Designing a minibinder against a 2'-5' RNA ligase family protein

The starting design is an 80-residue minibinder with three helices. It lays its first helix across a loop-rich face of the target, a 2'-5' RNA ligase family protein from the TACK group, with further contacts from the following loop and its C-terminal end. Every structure and binding outcome here comes from prediction, and none has been measured.

Target sequence: MYAVWLVPSTKDRKVLQKIISDLADKYKSPVFIPHITTYGLVDVSLGTLEDFICNSIQEIKSFDVYTNNLGYSDNIWKTLFINIQMNSDLKKIFQNLQKQLDSIFHYDYVPHVSLIYKKMKDQEKKSLSKNLQIPKKFHIDKIAIQEFSEDITNWNLVKEINF

Starting binder sequence: MSREERERRRRKRLLRRSLRRMLRIEKAFLRYIGEYEGEEDEESENEDVLELTEEDERVLEAAEDGQGGQVDHLLRILNQ

Predicted complex (target, then binder):
């Protein structure tokens, strides 16, 4: 199964990656690359999805996104995350994907960057959300396909496109 | 049965299959990080078919009908 990710520029990825890696070290959780999920898990062929992501960024140039506050929840996939301010570029890429994928799987798009996947007490998540320093903005210049399966060790980016 | 009804049933079966795969992937991840709270499922002889609990089947049924807080929970899990 695949998800579609927006990936920060190399420079901004370094900053976000350090935050993710430091949290993963402290809480003994997996390390992953910084990303915004622009479309959730879908069960389609890789070749079909590759065509869809190429179309989704057609006539769209790389762009900045702005961070809002940190959020947290009991959802393991949104343990602690950066809220991202919706903008016209984020919306357009999602809408282009939605036109092609909504009939297969409906995705409720709320742009965010996850920082950690770990069950944590609410008090600890709240403390992190108040004290953790995050960038105010970062640049998006890549769209990627992430593969997921029941074998966690095989989770990888199978396609990455600069735009 | 009409062509429209056959196509609707086909889409529903495909959606249910996809949701089962998503749930298996999540269960596998929770086990990998040591955070799985559910009962251990017995391994089936067919590794392509993970045995689901009664609660999992209720969540899948609700997801197909678009109802309830259990649907919201599963969709939150799957919308990564």
């Amino acid at each position: 199964m695949y998800a579609v990710w927006l990936v920060p520029s190399t420079k901004d990825r370094k900053v976000l990656q350090k935050i993710i890696s430091d949290l993963a070290d402290k809480y003994k959780s997996p390390v992953f690359i910084p990303h915004i999920t622009t479309y959730g898990l879908v069960d389609v062929s890789l070749g079909t999805l590759e065509d869809f992501i190429c179309n989704s960024i057609q006539e769209i140039k790389s762009f900045d996104v702005y961070t809002n506050n940190l959020g947290y929840s009991d959802n393991i996939w949104k343990t602690l995350f950066i809220n991202i301010q919706m903008n016209s570029d984020l919306k357009k890429i999602f809408q282009n994907l939605q036109k092609q994928l909504d009939s297969i799987f409906h995705y409720d798009y709320v742009p965010h960057v996850s920082l950690i996947y770990k069950k944590m007490k609410d008090q600890e998540k709240k403390s992190l959300s108040k004290n953790l320093q995050i960038p105010k903005k970062f640049h998006i210049d890549k769209i990627a396909i992430q593969e997921f399966s029941e074998d966690i060790t095989n989770w990888n980016l199978v396609k990455e496109i600069n735009f | 049965m009409s062509r429209e009804e056959r196509e609707r049933r086909r889409r529903k079966r495909l959606l249910r299959r996809s949701l089962r795969r998503m749930l298996r992937i999540e269960k596998a991840f929770l086990r990998y990080i040591g955070e799985y709270e559910g009962e251990e499922d017995e391994e089936s002889e067919n590794e392509d078919v993970l045995e689901l609990t009664e609660e999992d089947e209720r969540v899948l049924e609700a997801a197909e009908d678009g109802q309830g807080g259990q649907v919201d929970h599963l969709l939150r899990i799957l919308n990564q």

Along the binder's helix 1, I25 rests against target M1, F148 and W155, while F29 sits among target P30, W77, Y117, I152 and W155. Salt bridges flank this hydrophobic center, joining binder R21 to target D43, and binder E35 and E37 to target K118 and K119. Each candidate mutates the template, the best binder so far, and is compared with it.

1. What follows from L19->N/R21->F/I33->K/E35->L? In helix 1, L19 grazes target F105, R21 pairs with target D43, and I33 lies against target P30 and I76. Loop residue E35 engages target K118 and K119. The candidate is predicted to impair binding severely, and no reliable pose emerges. Removing two salt bridges while putting a charge on a nonpolar patch could explain this, but no single mutation can be blamed.

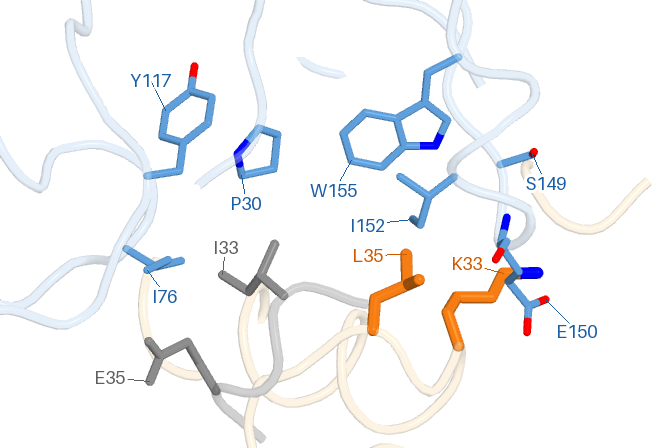
I33->K/E35->L near target P30, I76 and Y117, with old side chains gray, new ones orange and target residues blue. Only one of the repeated predictions is pictured each time, with dashes for its possible hydrogen bonds; the text counts only contacts that most of the models share.

2. How does E37->L fare, at a loop position that forms a salt bridge with target K119? It is predicted to impair binding. The leucine only brushes target Y27, K28 and K118, and binder E26 loses its hydrogen bond to target W77. An acid probably suits this lysine-rich edge better.

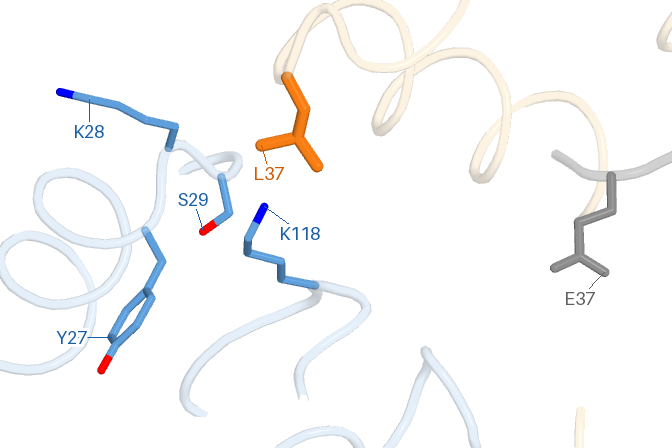
E37->L beside target Y27, K28, S29 and K118.

3. What about A28->Y/I33->F/E35->Y/R76->T? A28 touches target E150, I33 meets target P30 and I76, E35 pairs with target K118, and R76 in helix 3 contacts target N75. Together the mutations are predicted to impair binding. Y28 spreads over target E150, D151 and I152, F33 meets target S29, P30 and I152, and T76 hydrogen-bonds to target N75. However, Y35 only skims the target lysines and both loop salt bridges disappear, which may outweigh the added packing.

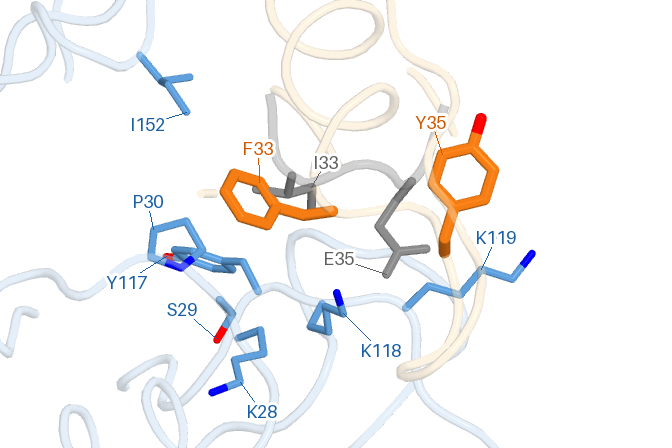
I33->F/E35->Y with target S29, P30, K118, K119 and I152.

4. What happens when E37->I puts a beta-branched residue in place of the partner of target K119? Impaired binding is the prediction. The isoleucine finds no lasting contact. Both hydrophobic replacements give up the salt bridge, suggesting that the charge is useful in this pose.

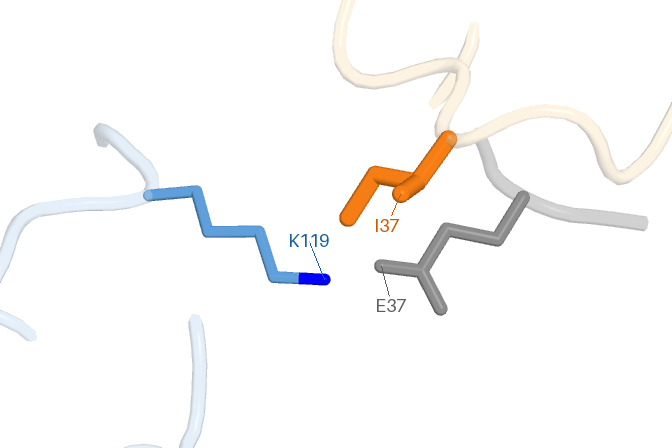
E37->I with target K119.

5. How does the interface respond to F29->L, in the helix 1 site lined by target P30, W77, Y117, I152 and W155? This mutation is predicted to impair binding. Leucine keeps target W77 and W155 and adds F148 but loses the others, and binder E35 lets go of the target lysines. The larger, flat ring probably fills this aromatic site better.

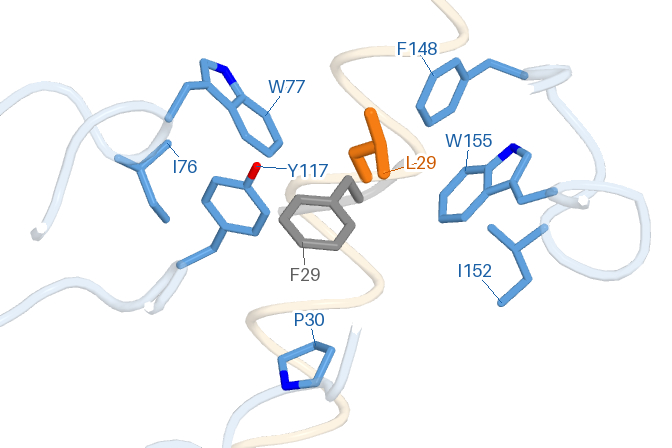
F29->L among target P30, W77, Y117, F148, I152 and W155.

6. What does N79->D do in helix 3, where the asparagine lightly touches target Y107 and D108? Predicted binding stays about the same, and the mutation is not kept. The aspartate makes only glancing contact with target N75, W77, K78 and H112, so neither side chain seems to contribute much.

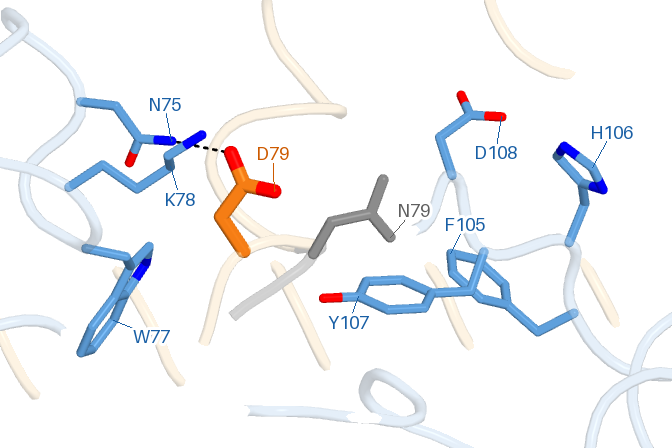
N79->D near target N75, W77, K78, Y107 and D108.

7. And G34->P, at a loop residue just past helix 1 with no stable target contact? It is predicted to impair binding greatly, and the binder can no longer be placed with confidence. Contacts do not explain this. Glycine allows backbone angles that proline forbids, so the turn out of the helix may depend on it.

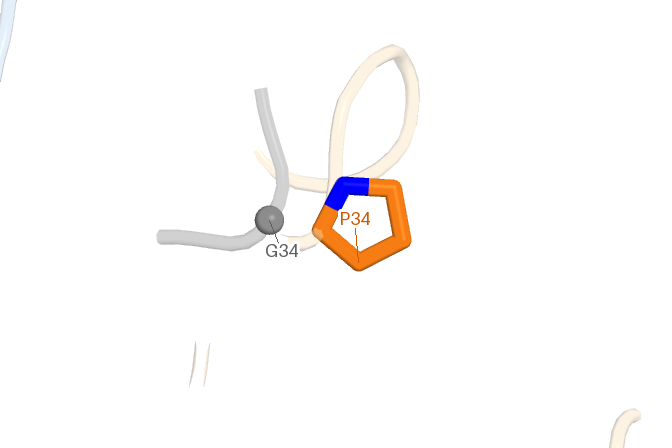
G34->P in the binder, with no target residue close enough to draw.

8. What comes of Q80->E, at the terminal residue that leans on target W77 and makes a backbone hydrogen bond to target T37? The prediction is for little change in binding, so the template stands. E80 holds no persistent contact, and the pose shifts. Binder R24 gains a salt bridge to target E150, perhaps offsetting the one binder E37 loses.

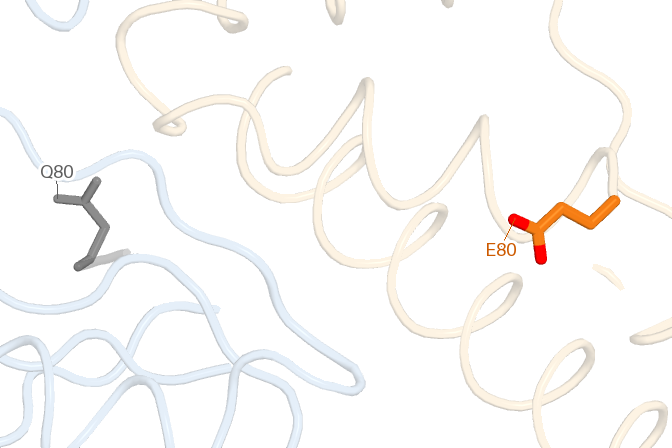
Q80->E, shown without neighboring target residues.

9. What if that mutation is part of M22->Q/R24->Q/I25->Q/Q80->E? In helix 1, M22 touches target M1, L41 and F105, R24 lies along target E150, and I25 nestles against target M1, F148 and W155. Q80 meets target W77. This set is predicted to impair binding sharply, leaving no trustworthy pose. Since Q80->E alone is neutral, suspicion falls on the glutamines, especially the two replacing hydrophobic residues.

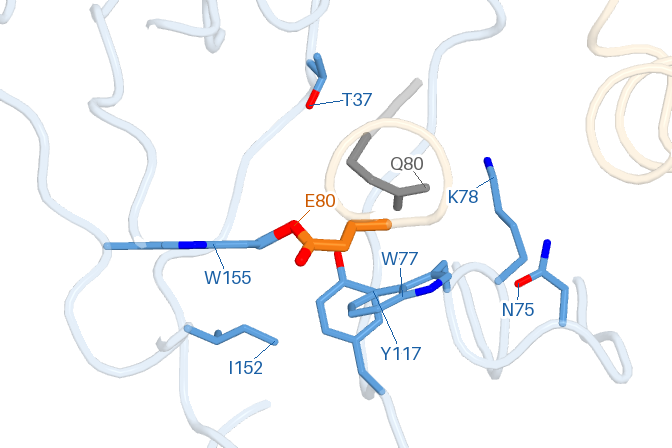
The Q80->E site with target T37, N75, W77 and Y117.

10. Where does F29->L/L30->A/L75->F/Q80->G lead? F29 occupies the aromatic site, L30 touches target I76, L75 in helix 3 has no regular partner, and Q80 meets target T37 and W77. The combination is predicted to impair binding. F75 reaches target F105 and H106, and G80 makes a backbone hydrogen bond to target Y117, but L29 retains only target W77 and W155, and A30 scarcely reaches target W77. Thinner helix 1 packing is a likely cause, consistent with F29->L alone.

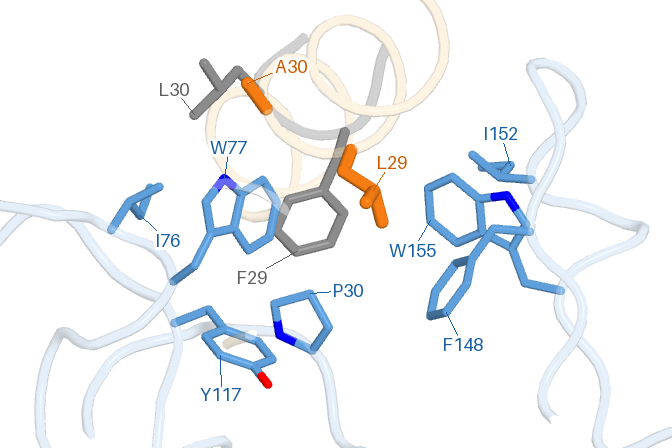
F29->L/L30->A with target I76, W77, Y117 and W155.

11. What is the effect of E64->N, at a helix 2 position with no sustained target contact? It is predicted to improve binding, and this candidate becomes the template. N64 makes no steady contact either, but the pose shifts. Binder S18 gains a hydrogen bond to target D43 and binder A62 a backbone hydrogen bond to target N75, while binder F29 leaves target P30 and I152. The benefit appears indirect, perhaps because removing a charge changes how helix 2 settles.

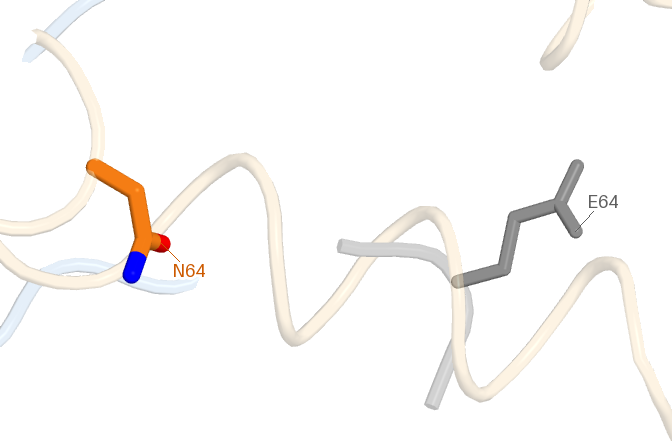
E64->N, with no target residue within drawing range.

12. Does R21->K matter, given that the arginine touches target M1 and forms a salt bridge with target D43? Binding is predicted to be essentially unchanged, and R21 stays. Lysine reproduces both interactions, suggesting that either long, positive side chain serves.

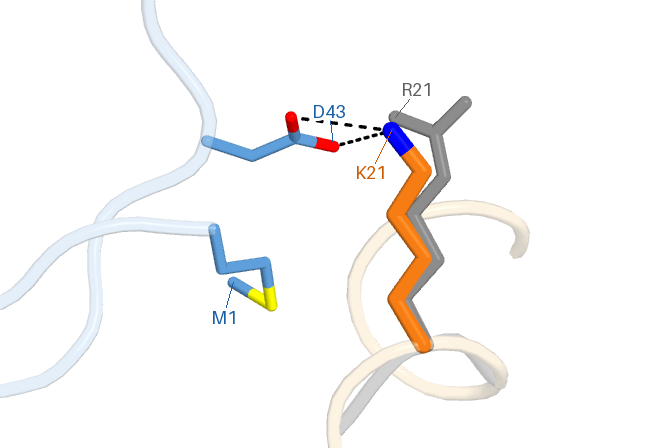
R21->K with target M1 and D43.

13. How about M22->I/E26->N/Y32->L/A63->F? In helix 1, M22 now touches target M1 and L41, E26 hydrogen-bonds to target W77, and Y32 covers target P30 and I152. In helix 2, A63 just reaches target W77. These mutations are predicted to improve binding, and all four enter the template. N26 and L32 preserve their predecessors' contacts, I22 keeps only target M1, and F63 settles against target L41 and W77. That new hydrophobic packing is a plausible source of the gain, though no candidate isolates it.

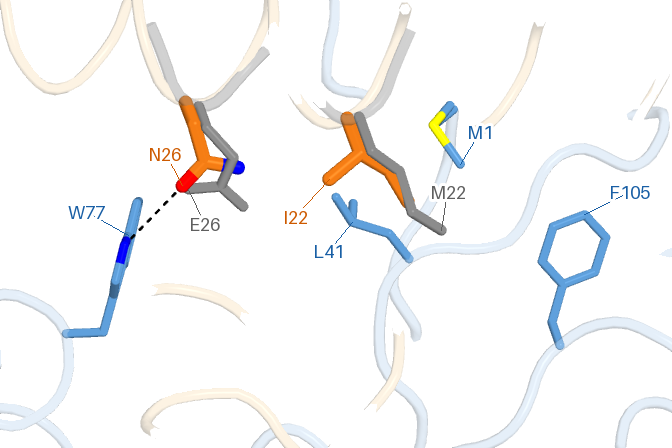
M22->I/E26->N with target M1, L41, W77 and F105.

14. What results from N26->P/A28->L/A62->L/Q67->Y? N26 and loop residue Q67 contact target W77, A28 sits against target E150 and I152, and A62 has its backbone bond to target N75. The candidate is predicted to impair binding heavily and yields no dependable pose. Proline probably disrupts helix 1 and cannot supply the asparagine's hydrogen bond, although the three bulkier residues may also crowd the interface.

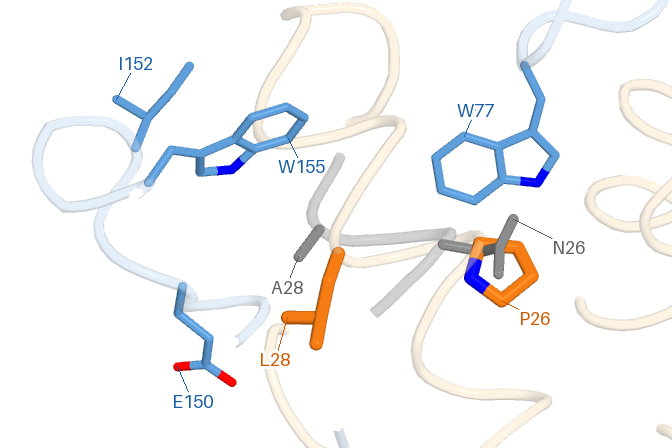
N26->P/A28->L with target W77, E150, I152 and W155.

15. What does R76->K change, at a helix 3 position with no stable target contact in this template? Predicted binding is about level, so R76 remains. Lysine also finds no partner, as might be expected of a conservative swap away from the interface.

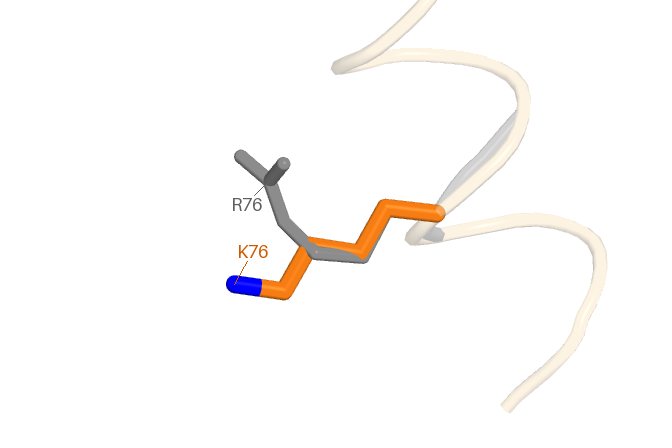
R76->K, with no target residue near enough to show.

The best design carries M22->I/E26->N/Y32->L/A63->F/E64->N. It is predicted to bind far better than the starting design, and its interface is modelled with confidence.

Final binder sequence: MSREERERRRRKRLLRRSLRRILRINKAFLRLIGEYEGEEDEESENEDVLELTEEDERVLEAFNDGQGGQVDHLLRILNQ

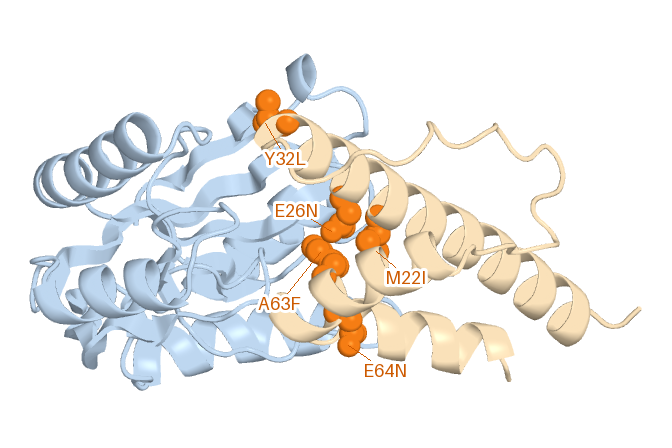
The whole final complex, with the target pale blue, the binder pale orange and side chains that differ from the start as orange spheres.

For this target, the predictions favor a binder helix with a hydrophobic face: I22 and I25 by target M1, aromatic F29 against target W77, Y117 and W155, and L30, L32 and I33 over the patch formed by target P30, I76 and I152. Polar partners border it, with binder S18 and a positive residue at 21 for target D43, binder R24 for target E150, and a hydrogen-bonding side chain at 26 for target W77. In helix 2, the favored design has F63 on target L41 and W77, and asparagine instead of glutamate at 64. Its Q70, H73 and L74 in helix 3 cover target F105 to Y107.

The predictions disfavor shrinking binder F29 to leucine, placing proline at 34 and, at least in the starting pose, making 37 hydrophobic. With less certainty, because the mutations come in groups, they also argue against proline within helix 1 and polar residues at binder positions 22, 25 and 33.